Our target is a coiled coil domain-containing protein from a Gemmatimonadales bacterium.

Target sequence: MDEEHRKAYQDRFKARIAEWEAKLEGLSARARRAEADLRIKLQAEESELRKKLDDARARLKELQAASEDGWEDIRTGAEKMWGDLREAWDRTSRKAQGEDDPPTPGSNPGG

Starting antibody Fv, numbered sequentially along each chain: VH: QVQLQQPGAELVRPGASVKLSCKASGYTDGIYDINWFKQRPDQGLEWIGRIFPGNEKTHYNQKFKDKAILTVDRSSSTAYMQLSSLTSEDSAVYYCTRDRDALVDPGVLAYWGQGTSVTVSS VL: DVVMTQTPLSLPVSLGDQASISCRSSQTLLNVFGETSLHWYLQKPGQSPKLLIYKVSNRDSGVPDRFSGSGSGTDFTLKISRVEAEDLGVYFCSQGLQLPYTFGGGTKLEIK

Modelled complex:
């Protein structure tokens, strides 16, 4: 991977963090307006998502500081971390609608 | 710029299977979905399913769960959809798409292949 | 499944006219983050759909500012301030909130 592609990857990583900061501001605003039971659930999920976003910020710093030899290993770990954020998002979405989600009929359980 | 390449046409017999390809070119990271859609002239667009290549997780429209199998080959940046037990109802144009950003903008279908026209005839 | 209903099915116009296309969803499209997952596409004859507007009112890159989107709740509108020949084709709204993703039936913008 040449340096131009690594820079583009880091820039996209930064952009995703900024977009998620904006999403979490929206979630926080909705939580403040929600009825008490929903507010408690949304605030707990907001806290979980913010922890994942803090992990993303740490990964970006590692990418920016990495030597050429170490960069790919950090990138691989960063992609796993984004997958964890996506799973946390899916859980938050389901809880805001009032239920824990069993697998949908259209989901492939393998994979 | 991301581009998705699909073969233009497939002619197949009833009862057979076909495996449609969708090759991504341009810069990609491991964070994207590939969605598949069916379009018939009188029925608009139907979502078949999606695959997240990073972990190969799939989601299917229940209507297509026994019809379609989605896979990916990350080394060639190619996604595949296998359609089985073909009938005339499967004759359609099939598109692959990518979201604008799978983490930020899921369901915002910014990149479309040119479509593969599948014709099922005896 | 979220049902998306478009009107009209066919919209004949003269070049230079304003055009307005309506889309109604069977439920709200607002996610927990305060974003409304309603998007618009144009499919020109013989081509793939192309993204025009995402999240109600955001124009995709390269989309002219004569295209605008608006709406809230379950009622959404795409407007074209002055129709040009390149705007002709079938317009679709879609929802990206939940699976399966669903599309409206389309509105064909065509010359009178």
């Amino acid at each position: 991977m040449d340096e131009e592609h690594r820079k583009a990857y880091q820039d996209r990583f930064k952009a995703r963090i900024a977009e998620w900061e904006a999403k979490l501001e929206g979630l926080s605003a909705r939580a403040r307006r929600a009825e008490a039971d929903l507010r408690i659930k949304l605030q707990a999920e907001e806290s979980e998502l913010r922890k994942k976003l803090d992990d993303a910020r740490a990964r970006l710093k590692e990418l920016q500081a990495a030597s050429e030899d170490g960069w790919e290993d950090i990138r691989t770990g960063a992609e796993k971390m984004w997958g964890d954020l996506r799973e946390a998002w899916d859980r938050t979405s389901r809880k805001a609608q009032g239920e824990d989600d069993p697998p949908t009929p259209g989901s492939n359980p393998g994979g | 710029q991301v581009q998705l390449q699909q073969p233009g046409a497939e002619l197949v017999r009833p009862g057979a299977s076909v495996k449609l390809s969708c090759k991504a070119s341009g810069y990609t990271d491991g964070i994207y979905d590939i969605n598949w859609f069916k379009q018939r002239p009188d029925q608009g667009l139907e979502w078949i399913g999606r695959i997240f290549p990073g972990n190969e997780k799939t989601h299917y429209n229940q209507k297509f769960k026994d019809k379609a199998i989605l896979t990916v080959d990350r080394s060639s940046s190619t996604a595949y959809m296998q359609l089985s037990s073909l009938t005339s109802e499967d004759s359609a144009v099939y598109y692959c798409t990518r979201d604008r950003d799978a983490l930020v903008d899921p369901g915002v279908l910014a990149y479309w292949g040119q479509g593969t026209s599948v014709t099922v005839s005896s | 499944d979220v049902v998306m209903t478009q009107t009209p099915l066919s919209l004949p116009v003269s070049l230079g006219d304003q055009a307005s296309i309506s889309c109604r969803s069977s439920q709200t499209l607002l996610n927990v983050f305060g974003e409304t997952s309603l998007h618009w596409y144009l499919q020109k004859p013989g081509q793939s759909p192309k993204l025009l507007i995402y999240k109600v009112s955001n124009r995709d890159s390269g989309v002219p500012d004569r295209f605008s989107g608006s709406g809230s709740g379950t009622d959404f509108t795409l407007k074209i301030s002055r129709v040009e020949a390149e705007d002709l084709g079938v317009y679709f709204c879609s929802q990206g909130l939940q699976l399966p993703y669903t599309f409206g039936g389309g509105t064909k913008l065509e010359i009178k």

Every structure and binding outcome here was computed rather than measured.

We began with heavy-chain G30N, and there was reason to expect binding neither stronger nor weaker than that of the starting design, our template. Glycine had hydrogen-bonded to the target's E79 through its backbone. Asparagine also bonded to E79 and lay against it, apparently adding little, so the template stayed.

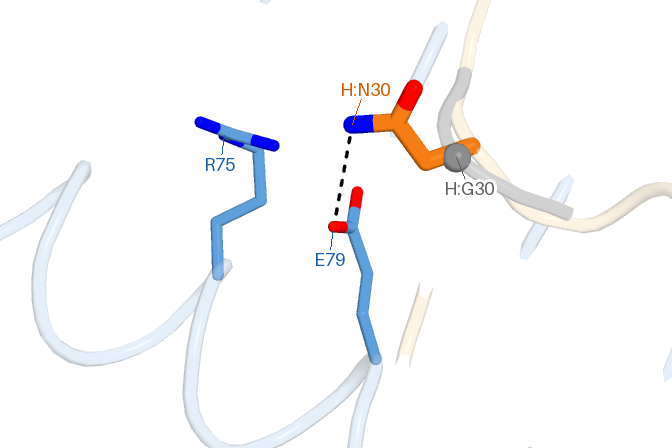
Heavy-chain G30N near the target's R75 and E79, with the old side chain gray, the new one orange and target residues blue. In every panel, a dashed line is a polar contact in that particular model; the text follows the consensus of the predictions, so the two can differ.

Next door, heavy-chain I31L left the predicted hold on the target as it was. Leucine covered the same target residues, R16, E79 and W82, though a backbone hydrogen bond to R16 disappeared. Either aliphatic shape seemed to fit, and isoleucine remained.

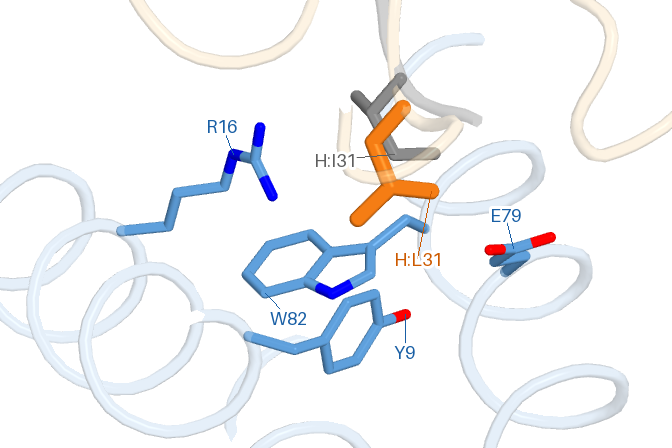
Heavy-chain I31L with the target's Y9, R16, E79 and W82.

The candidate with heavy-chain Y27A and D33R performed far worse than the template in the predictions. Y27 had rested against the target's H5 and Y9, and D33 had formed a salt bridge with its R86. The candidate could not be placed reliably. Putting arginine opposite arginine was a plausible cause, though losing the tyrosine ring may have contributed.

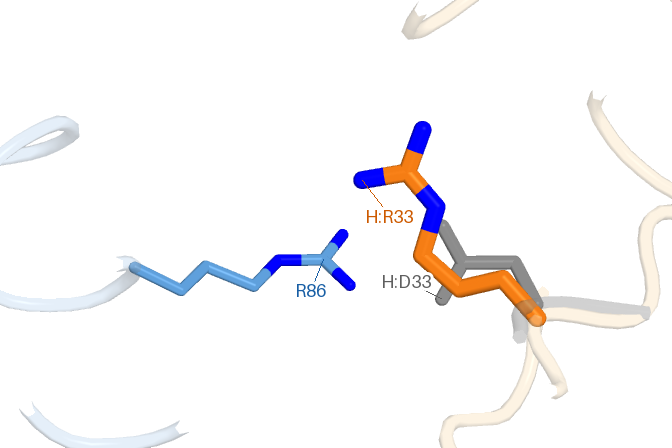
Heavy-chain D33R and the target's R86, with the variant laid onto the earlier design's pose.

Heavy-chain F52S and D101E, together with light-chain F33H, gave a weaker predicted hit than the template. Serine lost a faint contact with the target's R86. Glutamate kept the salt bridge to the target's R16, lost the one to R12, and approached the like-charged E19. Light-chain F33 had nestled among the target's W20, K23, L27, L49 and W89, whereas the more polar histidine reached only K23 and W89. Either of those last two mutations could explain the decline.

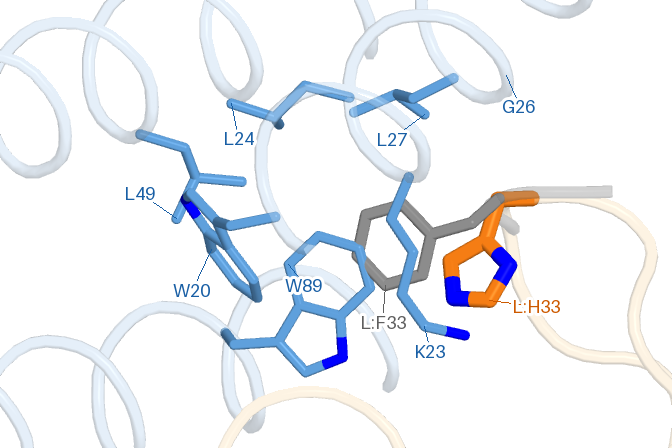
Light-chain F33H with the target's W20, K23, L27, L49 and W89.

A candidate combining heavy-chain T58L and V104T with light-chain S37Y might well bind more tightly than the template, by prediction. Leucine gave up marginal contacts with the target's S107 and N108. Threonine kept valine's backbone hydrogen bond to the target's K23 but left E19, while tyrosine just reached K23, where serine had made no lasting contact. Elsewhere, heavy-chain R50 gained a salt bridge to the target's E87. No single mutation could be credited, and all three entered the template.

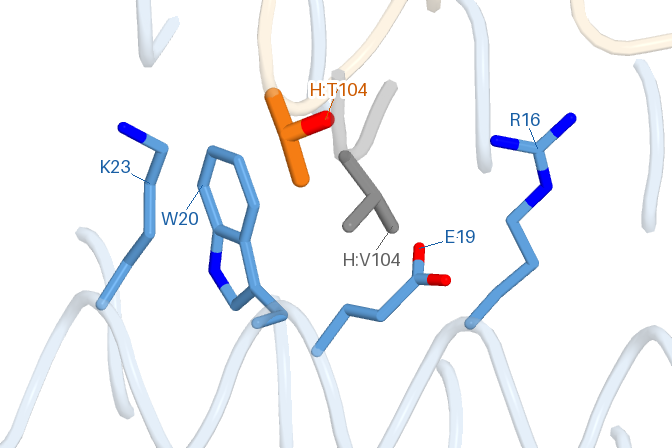
Heavy-chain V104T with the target's R16, E19, W20 and K23.

With heavy-chain L103I and light-chain Y101A, the complex was predicted to be more stable. Isoleucine stayed against the target's R16 and W82, and met W20 through a backbone hydrogen bond where leucine had packed. Alanine removed a glancing contact with the target's R86. Meanwhile, light-chain V32 and F33 regained the target's L27 and W20, respectively, so the loops may have settled better onto the hydrophobic surface. Both mutations were carried forward.

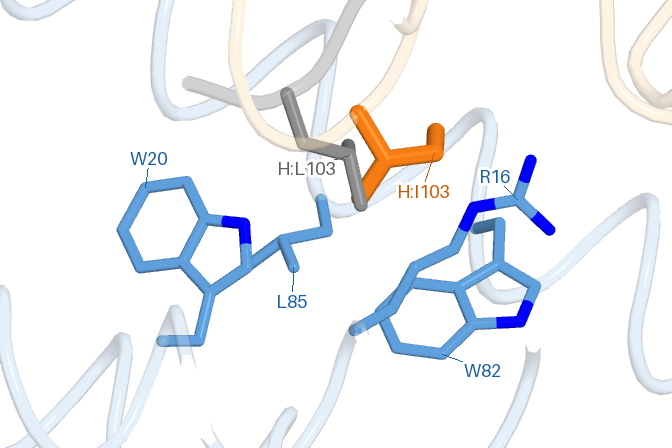
Heavy-chain L103I with the target's R16, W20, W82 and L85.

For light-chain Q98H, we had reason to expect binding much like the template's. Glutamine had leaned on the target's R94, and histidine leaned on Q97 instead. One backbone hydrogen bond appeared elsewhere and another vanished. It looked like an even trade, and the template was unchanged.

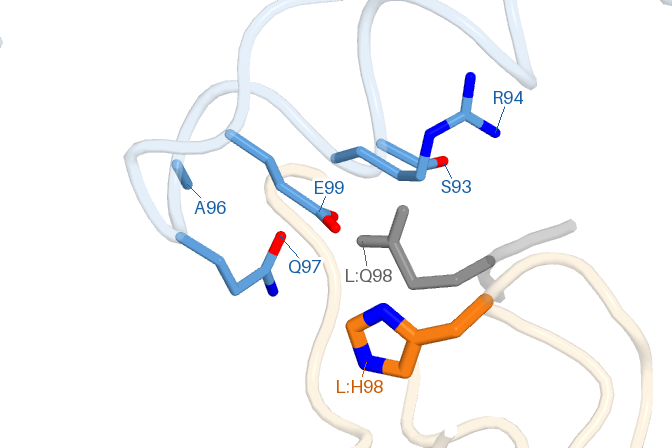
Light-chain Q98H near the target's R94 and Q97.

Heavy-chain D29R with R50T left the predicted hold far looser. D29 had formed salt bridges with the target's R12 and R16. R50, despite sitting near the target's R86, had paired with E87 and D90. No trustworthy pose emerged for this candidate. Reversing one charge and erasing the other probably undid those pairings, though we could not separate the effects.

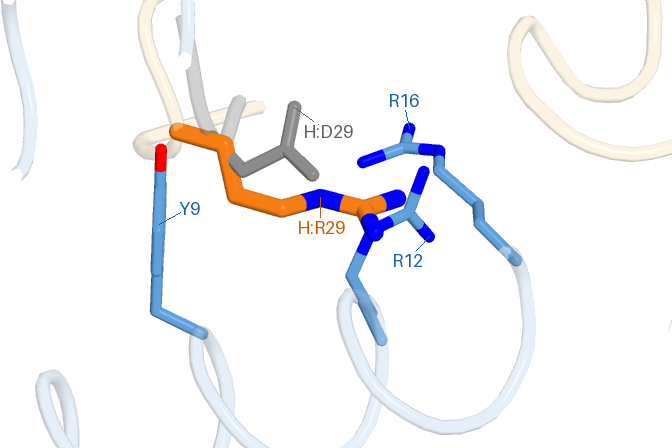
Heavy-chain D29R with the target's Y9, R12 and R16, the variant laid onto the earlier design's pose.

The light-chain T28S candidate performed on par with the template in the modelling. Threonine had only grazed the target's A96 and Q97, and serine still grazed Q97. A methyl group at this edge seemed to matter little, and we kept the template.

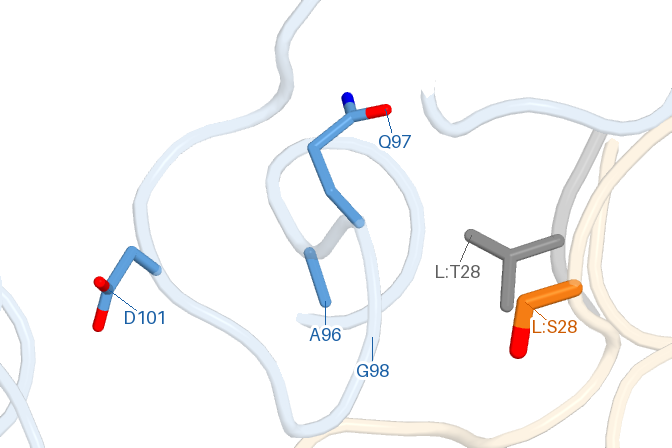
Light-chain T28S near the target's A96 and Q97.

Light-chain N31E with V32D made a weaker predicted hit. Glutamate traded a backbone hydrogen bond to the target's R30 for a salt bridge with K23. But valine had sat among the target's L27, L42, T92 and A96, and aspartate merely brushed Q97. The binder shifted, and heavy-chain salt bridges to the target's D90 and R86 were lost. A charge was probably unwelcome in that largely nonpolar patch.

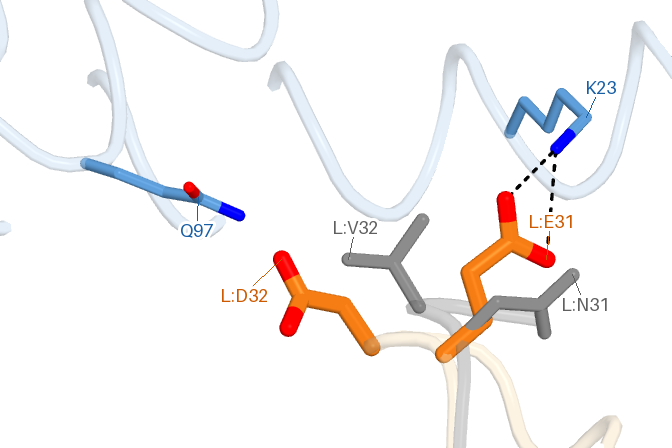
Light-chain V32D and N31E with the target's K23 and Q97, the old binder laid onto the new pose.

Taken alone, heavy-chain Y27H might well bind as tightly as the template, the prediction suggested. Tyrosine had touched the target's H5, and histidine found no steady partner. That contact therefore looked dispensable, which pointed toward D33R as the likelier problem in the earlier pairing with Y27A. The template kept its tyrosine.

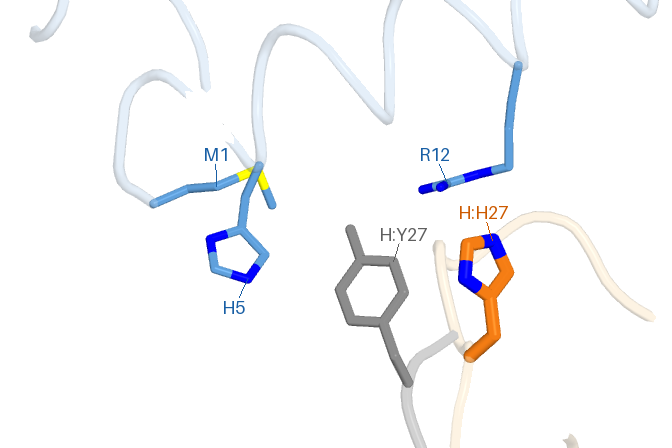
Heavy-chain Y27H near the target's M1, H5 and R12.

Given heavy-chain P106V and light-chain F33Y, the modelled complex became less stable. Proline had contacted the target's R86 and W89, and valine kept only R86. Tyrosine hydrogen-bonded to the backbone of the target's W89 and reached T92 and S93, but left W20, K23 and L49 as the pose moved. The hydroxyl may have drawn the ring out of its hydrophobic seat, or the heavy-chain loop may have missed proline's rigidity.

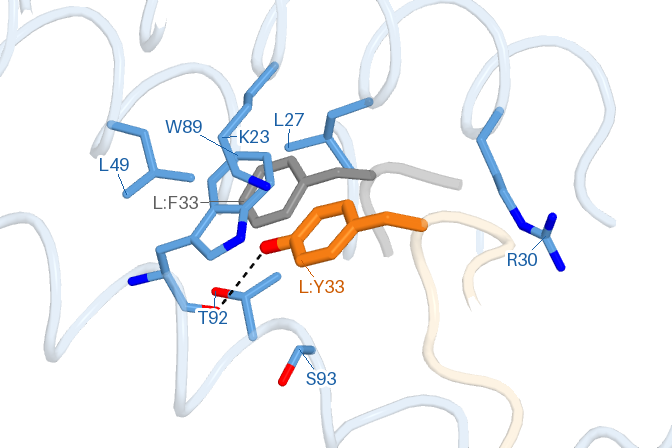
Light-chain F33Y with the target's K23, L27, L49, W89, T92 and S93.

Then came light-chain F33M and Y37F, with binding expected to be neither stronger nor weaker. In a shifted pose, methionine kept the target's L27 and W89, exchanging W20, K23 and L49 for G26 and R30. Phenylalanine lost the contact that Y37 had by then made with the target's W89. A flexible nonpolar side chain could apparently stand in at position 33, but neither mutation was adopted.

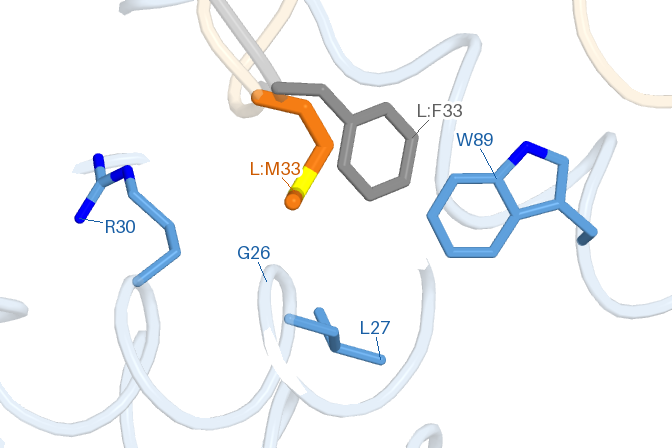
Light-chain F33M with the target's G26, L27, R30 and W89, the old binder laid onto the new pose.

Heavy-chain I31W, with light-chain V32Y and Y37L, loosened the predicted hold. Tryptophan spread onto the target's Y9, R12 and F13 but left E79. Tyrosine left the target's L27 while reaching K41, E45, K95 and Q97, and leucine lost W89. The binder moved, and heavy-chain D29 lost its salt bridge to the target's R16. The large rings touched more surface, but perhaps at the cost of displacing better interactions.

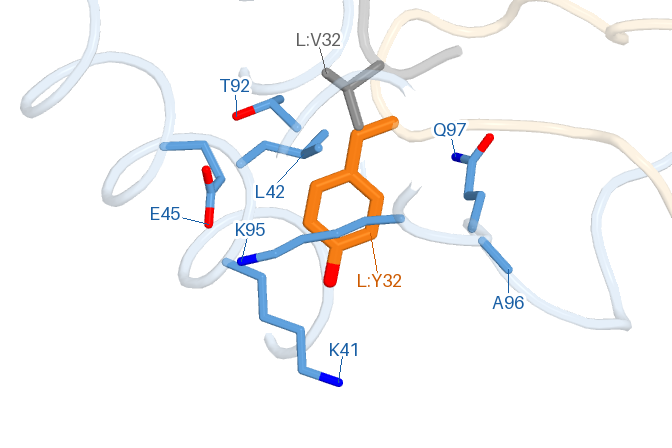
Light-chain V32Y with the target's K41, L42, E45, T92, K95, A96 and Q97.

The heavy-chain D33E candidate performed better than the template in the predictions. Glutamate preserved the salt bridge to the target's R86 and also lay against that residue. Heavy-chain F52 gained contact with R86 too, although heavy-chain D99 and A102 lost their bonds to it. The extra methylene presumably offered the same charge at a better reach. This mutation, tested alone, joined the template.

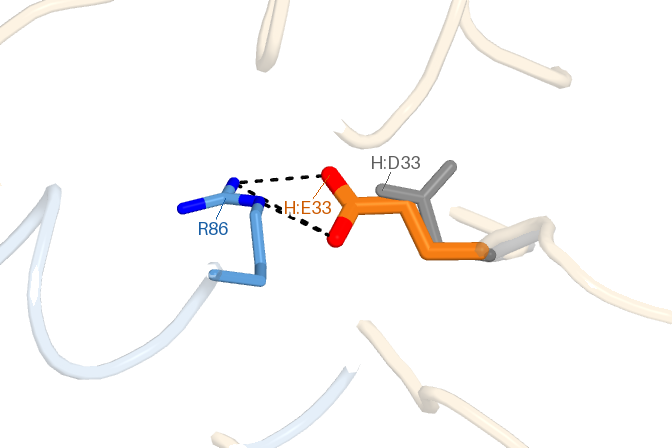
Heavy-chain D33E with the target's R86.

Heavy-chain R50E with N55Y gave a far weaker predicted hit. R50 had paired with the target's E87 and D90, while N55 had fitted against K80 and G83, hydrogen-bonding to the G83 backbone and to D84. The candidate had no dependable placement. Glutamate facing acidic residues could explain that, as could a bulky ring in a close polar fit.

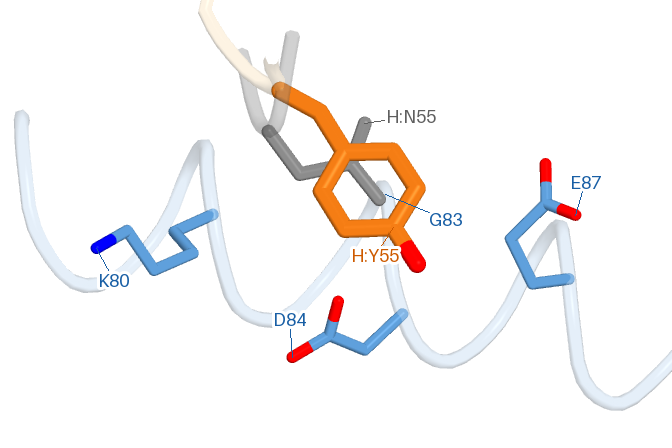
Heavy-chain N55Y with the target's K80, G83, D84 and E87, the variant laid onto the earlier design's pose.

The best design overall carried heavy-chain D33E, T58L, L103I and V104T with light-chain S37Y and Y101A. It was predicted to bind far better than the start, with a confidently modelled interface.

Final sequence: VH: QVQLQQPGAELVRPGASVKLSCKASGYTDGIYEINWFKQRPDQGLEWIGRIFPGNEKLHYNQKFKDKAILTVDRSSSTAYMQLSSLTSEDSAVYYCTRDRDAITDPGVLAYWGQGTSVTVSS VL: DVVMTQTPLSLPVSLGDQASISCRSSQTLLNVFGETYLHWYLQKPGQSPKLLIYKVSNRDSGVPDRFSGSGSGTDFTLKISRVEAEDLGVYFCSQGLQLPATFGGGTKLEIK

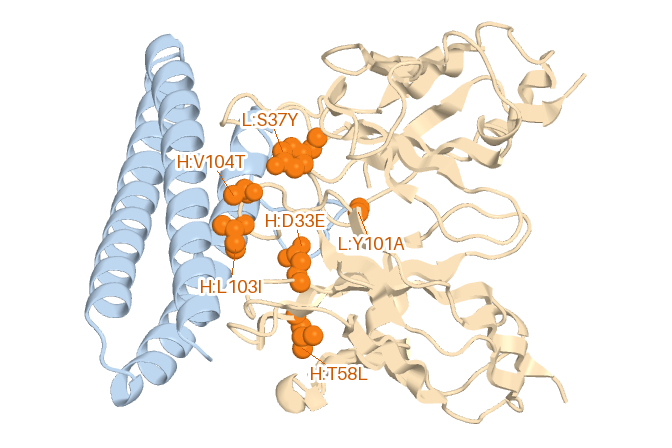
The final complex, with the target pale blue, the binder pale orange and side chains that differ from the start as orange spheres.

So what does this target want? The predictions favored matched charges on the heavy chain: aspartates at 29 and 101 facing the target's R12 and R16, arginine at 50 facing E87 and D90, and glutamate at 33 facing R86. That glutamate was the only gain traced to a single mutation. A small hydrogen-bonding residue at heavy-chain 55 appeared to suit the target's G83 and D84.

They also favored moderately sized nonpolar side chains: heavy-chain I31 and I103 against the target's R16 and W82, heavy-chain P106 against W89, light-chain V32 against L27 and L42, and phenylalanine, or possibly methionine, at light-chain 33 against L27 and W89. Heavy-chain 27 and 30 and light-chain 28 and 98 tolerated the single substitutions tried.

What to avoid is less certain, because those mutations came in groups. The predictions went against candidates that reversed the charge at heavy-chain 29, 33 or 50, added polarity at light-chain 32 or 33, or put large rings at heavy-chain 31 or 55. They favored keeping the charge pairs and hydrophobic fit intact over simply touching more of the target.